# Nanobody substitutions against a cobra phospholipase A2

A tryptophan on a surface loop marks this site on basic phospholipase A2 CM-II from Naja mossambica, and the starting nanobody gathers several side chains around it. The binder's three variable loops, CDR1, CDR2 and CDR3, all meet the target, as does part of its framework.

Target sequence: NLYQFKNMIHCTVPSRPWWHFADYGCYCGRGGKGTAVDDLDRCCQVHDNCYGEAEKLGCWPYLTLYKYECSQGKLTCSGGNNKCAAAVCNCDLVAANCFAGARYIDANYNINLKERCQ

Starting binder sequence: QVQLQESGGGLVQPGGSLRLSCAASGFTIEDYYMYWVRQAPEKGLEWVSTIRGGDGTTYYKDSVKGRFTVSRDNAKNTLYLQMNSLKPEDAAQYYCARPKGRVNPGFYRGQGTQVTVSS

That tryptophan is target Trp60, which lies against binder Tyr35, Val37 and Trp47. All structures and binding outcomes here are computational estimates, and none has been measured. Every substitution is made in the binder, on the best design so far.

## Trial 1: p.Asn104Gln

Binder Asn104, in CDR3, only grazes target Leu2. Is the p.Asn104Gln variant predicted to bind at least as well as the starting design?

Result: Yes, it surpasses it and is carried forward. Gln104 rests against target Trp18, probably because the extra methylene lets it reach the ring.

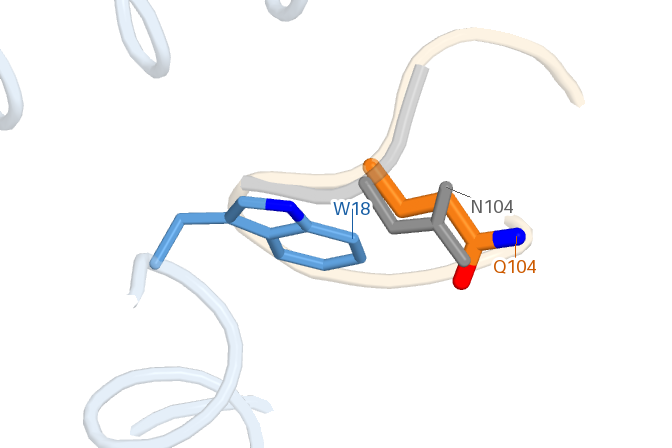
The p.Asn104Gln substitution beside target Trp18, with the old side chain gray, the new one orange and the target blue. The close-ups each come from a single predicted structure, whose polar contacts are dashed; a bond that most other predictions lack is treated as absent in the text.

## Trial 2: p.Tyr33His

Binder Tyr33, in CDR1, touches target Asp48 and hydrogen-bonds to it. What is the predicted verdict on p.Tyr33His: tighter, looser or the same binding?

Result: Tighter, and the substitution stays. His33 hardly reaches target Asp48, so the contacts do not explain the gain. A smaller ring may simply be easier to accommodate.

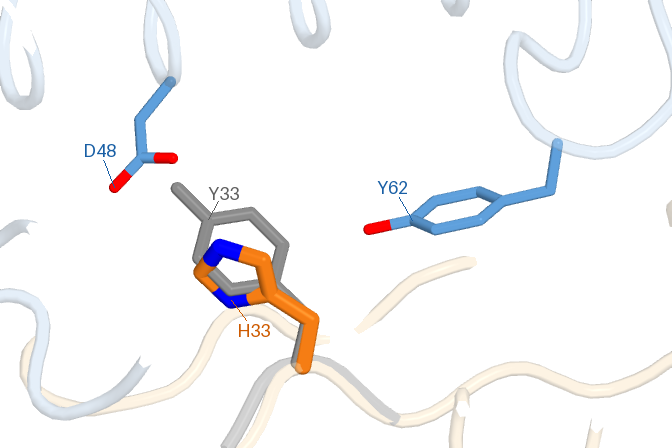
The p.Tyr33His substitution with target Asp48 and Tyr62.

## Trial 3: p.Tyr32Lys/p.Gly53Ala

Binder Tyr32, in CDR1, leans on target Arg30, while Gly53, in CDR2, skims target Gly31 and Gly32. Does this pair improve predicted binding?

Result: No, it makes it far worse and is dropped. Lys32 hydrogen-bonds to the backbone of target Gly29, but the packing on target Arg30 disappears, as does the backbone bond from binder Gly54 to target Gly31. Lysine may be unwelcome near an arginine, or the added methyl may disturb CDR2.

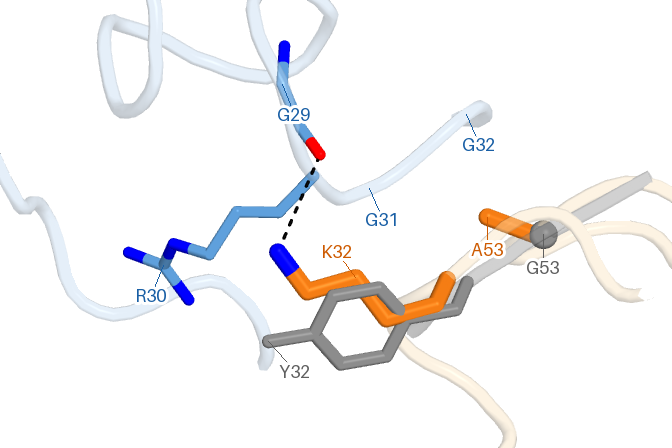
The p.Tyr32Lys/p.Gly53Ala pair with target Gly29, Arg30, Gly31 and Gly32.

## Trial 4: p.Asp31Tyr/p.Arg102Lys

Binder Asp31, in CDR1, shares a backbone hydrogen bond with target Gly31 and touches target Leu113. Arg102, in CDR3, forms a salt bridge with target Asp48. Is this variant expected to at least equal the best design so far?

Result: Yes, it roughly matches it, but is not carried forward. Tyr31 preserves both contacts and adds packing on target Gly31. Lys102 keeps the salt bridge, hydrogen-bonds to target His47 and lies against it and target Cys28, Gly29 and Cys44. Keeping the backbone bond and the positive charge may explain the tie.

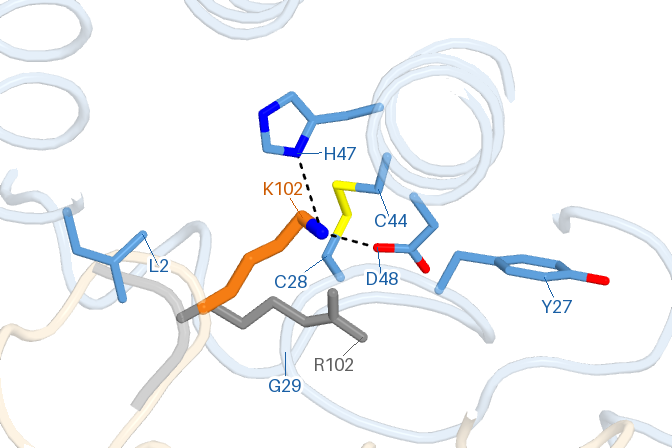
The p.Arg102Lys substitution among target residues including Cys28, Gly29, Cys44, His47 and Asp48.

## Trial 5: p.Gly54Asp

Binder Gly54, in CDR2, hydrogen-bonds backbone to backbone with target Gly31. Is modelled binding tighter, looser or the same with p.Gly54Asp?

Result: Looser, so glycine stays. Asp54 meets target Gly32 and Lys33 but gives up the backbone bond, and binder Arg52 no longer rests on target Asp48. This close approach may depend on glycine's small size or backbone flexibility.

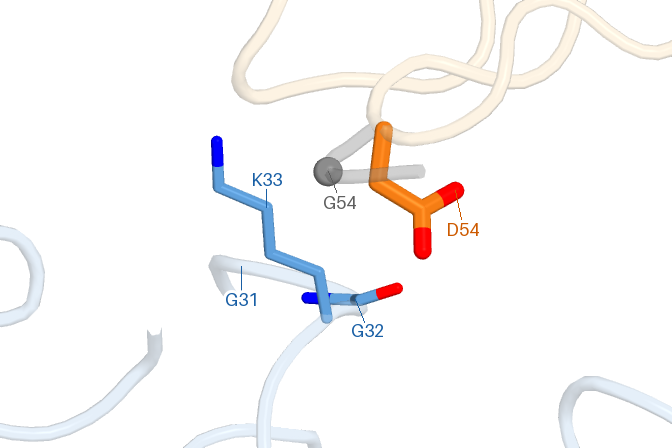
The p.Gly54Asp substitution with target Gly31, Gly32 and Lys33.

## Trial 6: p.Thr50Asn

Binder Thr50, in CDR2, sits against Glu55 on a target helix and hydrogen-bonds to it. Does p.Thr50Asn improve computed binding?

Result: No, it makes it much worse and is discarded. Asn50 keeps the hydrogen bond without the packing. New contacts elsewhere, including a hydrogen bond from binder Tyr35 to target Glu55, do not compensate. Threonine's compact, branched shape seems to matter beyond its polarity.

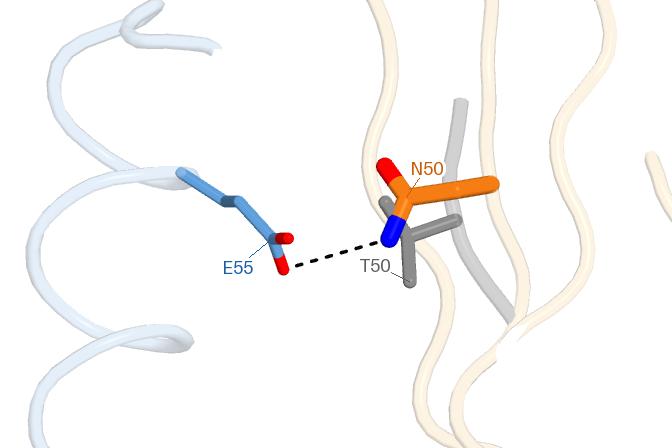
The p.Thr50Asn substitution beside target Glu55.

## Trial 7: p.Val103Tyr

Binder Val103, in CDR3, nestles against hydrophobic target residues Phe5, Ile9 and Trp18. With the best design so far as the bar, is p.Val103Tyr predicted to reach it?

Result: Yes, it comes out about level, though valine is retained. Tyr103 contacts target Phe5, Ile9, Phe21, Ala22 and Phe99 and hydrogen-bonds to the backbone of target Phe21. It leaves target Trp18, however, and binder Arg52 loses its packing on target Asp48, so gains and losses may cancel.

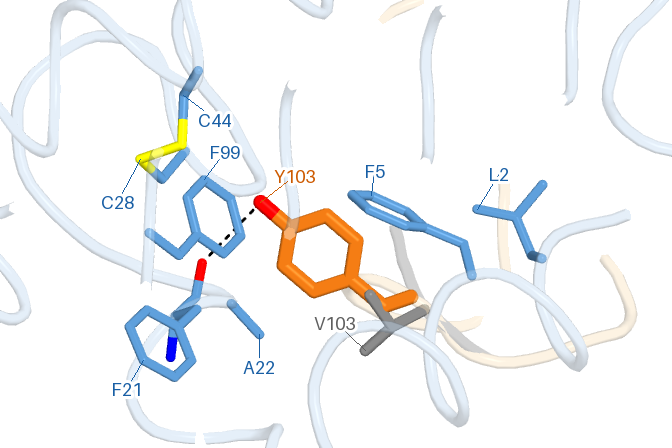
The p.Val103Tyr substitution among target residues including Phe5, Phe21, Ala22 and Phe99.

## Trial 8: p.Arg52His/p.Gly54Ser

In CDR2, binder Arg52 touches target Asp48 and hydrogen-bonds to its backbone, while binder Gly54 bonds to the backbone of target Gly31. What is the predicted verdict on this pair: tighter, looser or the same?

Result: Far looser, and neither substitution is kept. The variant cannot be placed reliably on the target, so its contacts are unknown. Altering both CDR2 anchors together may leave the loop poorly supported.

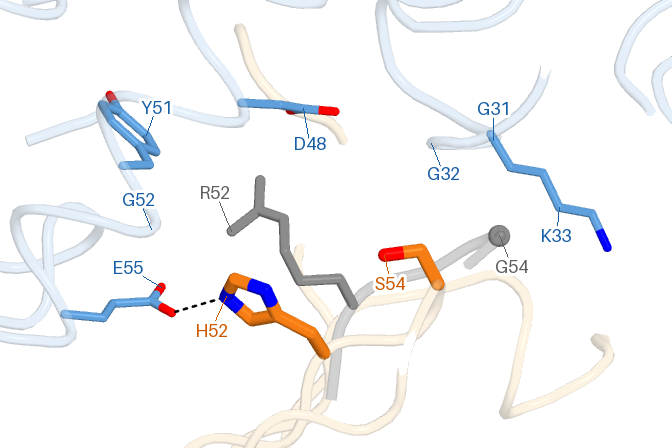
The p.Arg52His/p.Gly54Ser pair with target residues including Gly31, Asp48 and Glu55.

## Trial 9: p.Gly54Ser

Binder Gly54, the backbone partner of target Gly31, now changes to serine alone. Does p.Gly54Ser improve predicted binding?

Result: No, it makes it worse and is set aside. Ser54 trades the bond to target Gly31 for packing and a hydrogen bond at the backbone of target Gly32. Binder His33 and Arg102 gain contacts, but binder Asp31 leaves target Leu113. Even a small side chain appears to shift the fit.

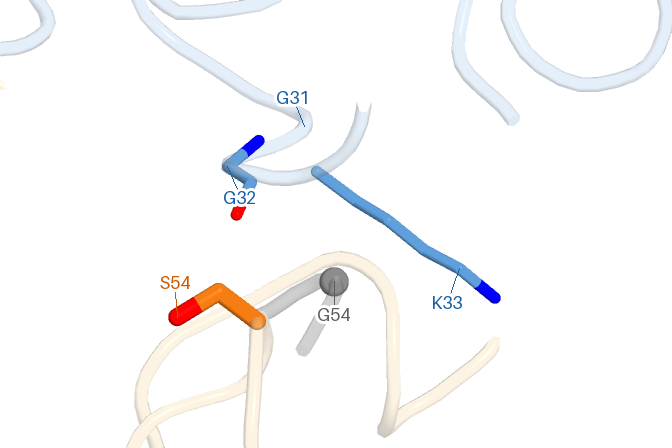
The p.Gly54Ser substitution with target Gly31, Gly32 and Lys33.

## Trial 10: p.Asp55Arg

Binder Asp55, in CDR2, makes only glancing contact with target Gly32 and Lys33. Is p.Asp55Arg expected to bind at least as well as the best design so far?

Result: No, it falls far short, and aspartate stays. Arg55 touches the same residues just as lightly, so direct contacts do not explain the loss. Reversing a negative charge near target Lys33 plausibly turns attraction into repulsion.

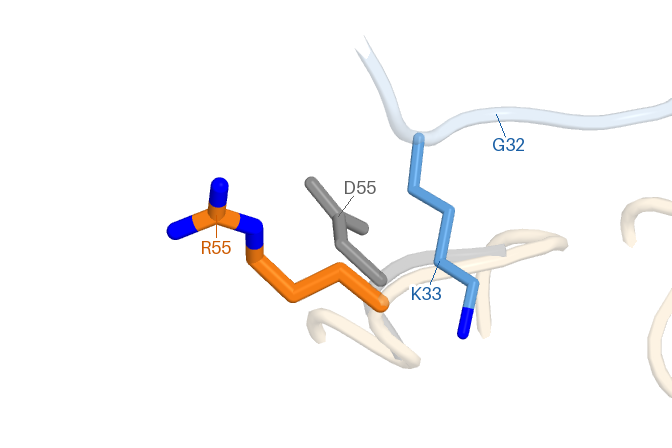
The p.Asp55Arg substitution with target Gly32 and Lys33.

## Trial 11: p.Gly54Glu

Binder Gly54, still bonded to target Gly31, receives a long acidic side chain. Is computed binding tighter, looser or the same with p.Gly54Glu?

Result: Much looser, so it is dropped. Glu54 finds no stable partner, despite the nearby target Lys33. Binder Asp31 and Arg52 also lose their packing on target Leu113 and Asp48, respectively, again suggesting that a side chain here unsettles its surroundings.

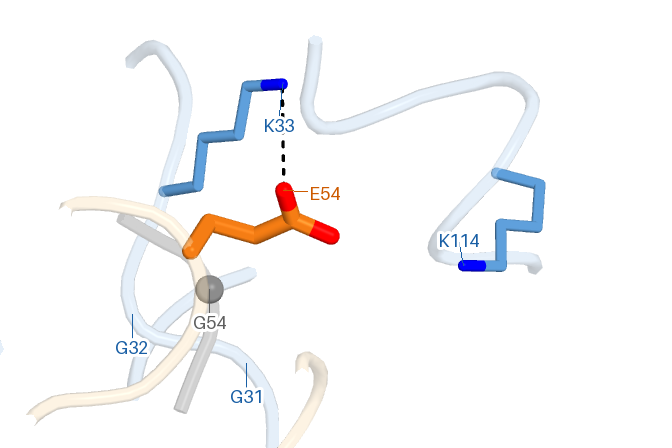
The p.Gly54Glu substitution with target Gly31, Gly32, Lys33 and Lys114.

## Trial 12: p.Gly101Ile/p.Val103Thr

In CDR3, binder Gly101 scarcely meets target Leu2, and binder Val103 lies against target Phe5, Ile9 and Trp18. Does this pair improve predicted binding?

Result: Yes, greatly, and both are carried forward. Ile101 fits against target Ala22, Asp23 and Gly29, while the backbone of binder Thr103 hydrogen-bonds to target Trp18. Binder Pro105 gains contact with target Leu2, Lys6 and Trp18, and binder Arg102 loses its salt bridge to target Asp48. CDR3 seems to resettle, with new packing outweighing the lost charge pair, though neither substitution can be credited alone.

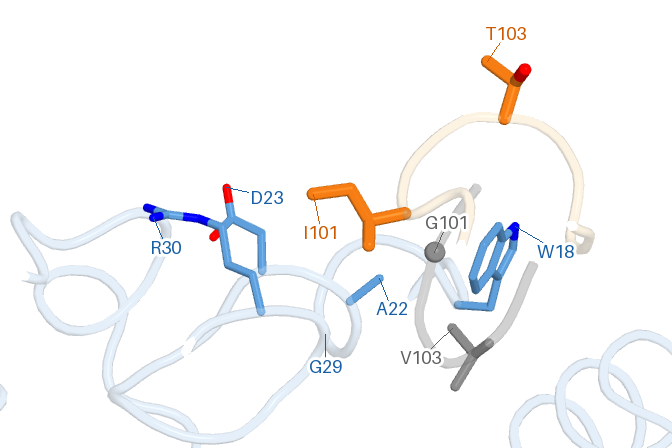
The p.Gly101Ile/p.Val103Thr pair with target Trp18, Ala22, Asp23, Gly29 and Arg30, with the old binder overlaid on the new pose.

## Trial 13: p.Gly54Asp/p.Gly106Phe

Binder Gly54 holds its backbone bond to target Gly31, and Gly106, in CDR3, brushes target Leu2 and Tyr62. Is this variant predicted to at least match the best design so far?

Result: No, it falls far below it and is discarded. No dependable model of the complex emerges. Aspartate at binder position 54 is unfavorable alone in trial 5 and probably contributes, while the phenylalanine's share is unknown.

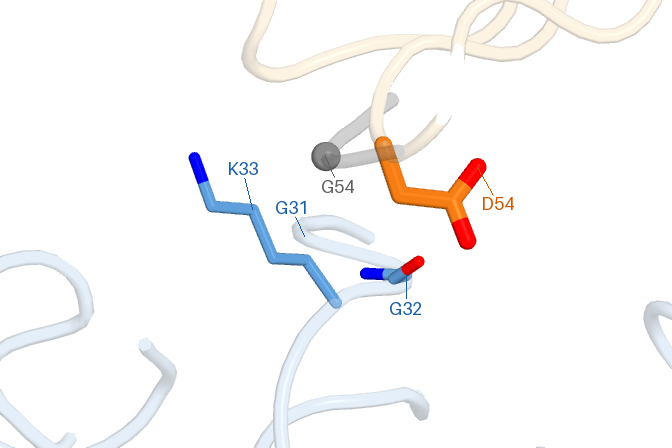
The p.Gly54Asp substitution near target Gly31, Gly32 and Lys33.

## Trial 14: p.Gly54Ala/p.Asp55Ser

Binder Gly54 and Asp55 now form backbone hydrogen bonds with target Gly31 and Gly32, respectively. What is the modelled verdict on this pair: tighter, looser or the same?

Result: Far looser, and neither is kept. Ala54 preserves its bond and touches target Lys33, but Ser55 loses its bond. The salt bridge from binder Glu30 to target Lys33 also goes, while one forms from binder Asp31 to target Arg30. The added methyl, the missing charge or both may be responsible.

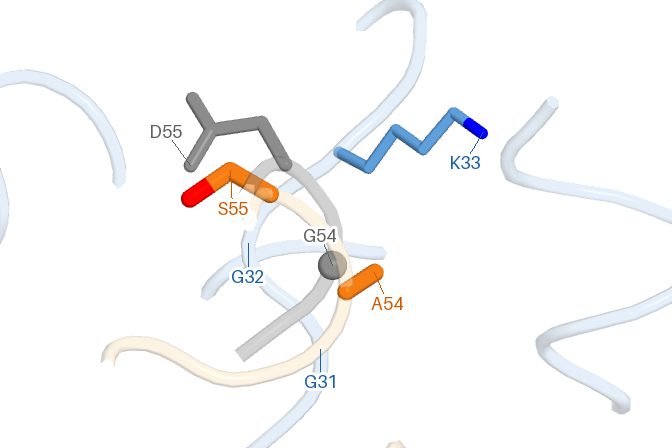
The p.Gly54Ala/p.Asp55Ser pair with target Gly31, Gly32 and Lys33.

## Trial 15: p.Arg102Asn

Binder Arg102, in CDR3, now only skims target Trp18 and Trp19. Does p.Arg102Asn improve predicted binding?

Result: No, it is roughly neutral, and arginine remains. Asn102 is similarly peripheral, and binder Thr103 picks up contact with target Trp19. With the salt bridge already gone, this position seems to have little need for a charge.

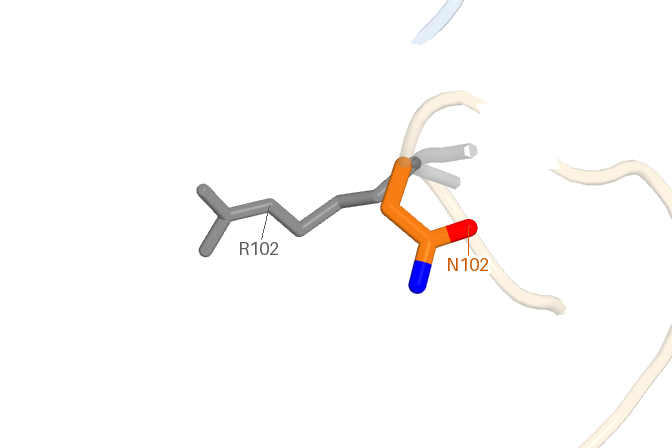
The p.Arg102Asn substitution, with no target residue near enough to be drawn.

## Trial 16: p.Gly54Asp/p.Tyr59Phe

Binder Gly54 bonds to target Gly31, while Tyr59, also in CDR2, lies along target Gly52, Glu55 and Lys56. Is this variant expected to bind at least as well as the best design so far?

Result: No, it falls far short and is dropped. Phe59 keeps the same helix contacts, whereas Asp54 exchanges its backbone bond for packing on target Gly32 and Lys33. Binder Asp55 and Thr103 lose their backbone bonds too. Aspartate is the likelier cause, although p.Tyr59Phe is not tested alone.

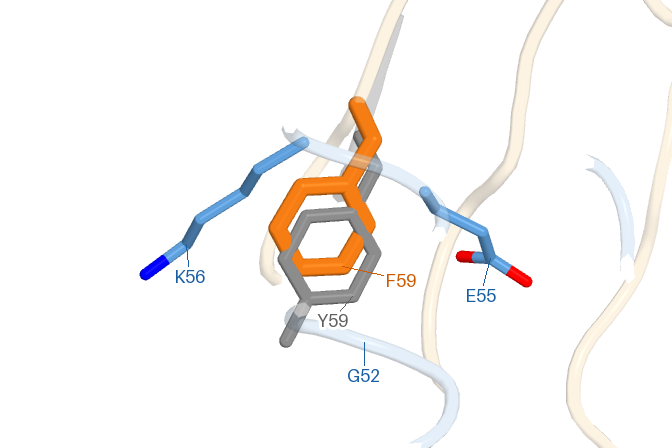
The p.Tyr59Phe substitution with target Gly52, Glu55 and Lys56.

## The final design: p.Tyr33His/p.Gly101Ile/p.Val103Thr/p.Asn104Gln

The best design overall comes from trial 12 and includes the substitutions from trials 1 and 2. It is predicted to bind far better than the start, with a confidently modelled interface.

Final binder sequence: QVQLQESGGGLVQPGGSLRLSCAASGFTIEDYHMYWVRQAPEKGLEWVSTIRGGDGTTYYKDSVKGRFTVSRDNAKNTLYLQMNSLKPEDAAQYYCARPKIRTQPGFYRGQGTQVTVSS

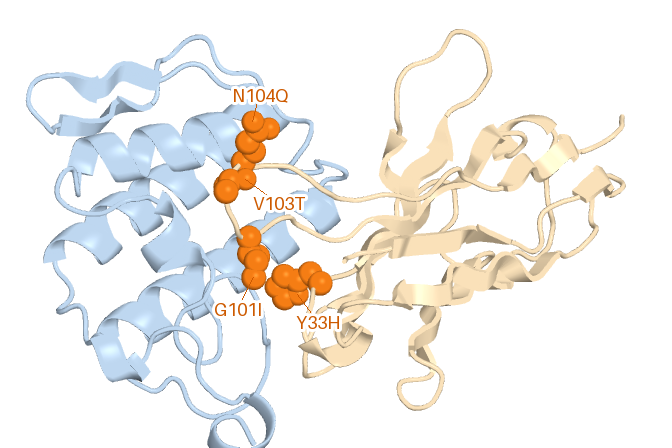
The whole final complex, with the target pale blue, the binder pale orange and side chains that differ from the start as orange spheres.

## What this target wants from a binder

The predictions favor a close backbone fit along target Gly31 and Gly32, supplied by binder Asp31, Gly54 and Asp55. Glycine is preferred at binder position 54, and acidic side chains at 30 and 55 appear to suit target Lys33. Nearby, binder Tyr32 and Arg52 rest on target Arg30 and Asp48, respectively.

In CDR3, they favor hydrophobic Ile101 together with small, polar Thr103, followed by Gln104, with Pro105 against the target's helices. Binder position 102 appears more tolerant. In CDR1, histidine is preferred to tyrosine at 33.

Aromatic and aliphatic binder residues Tyr35, Val37, Leu45, Trp47, Pro99 and Phe107 cover target Trp60, Tyr62 and Leu63, although no trial varies them. Compact Thr50 and aromatic Tyr59 of the binder meet target Glu55.

The predictions argue against adding a side chain at binder position 54, placing arginine at 55 or swapping threonine for asparagine at 50, even when a replacement brings new hydrogen bonds.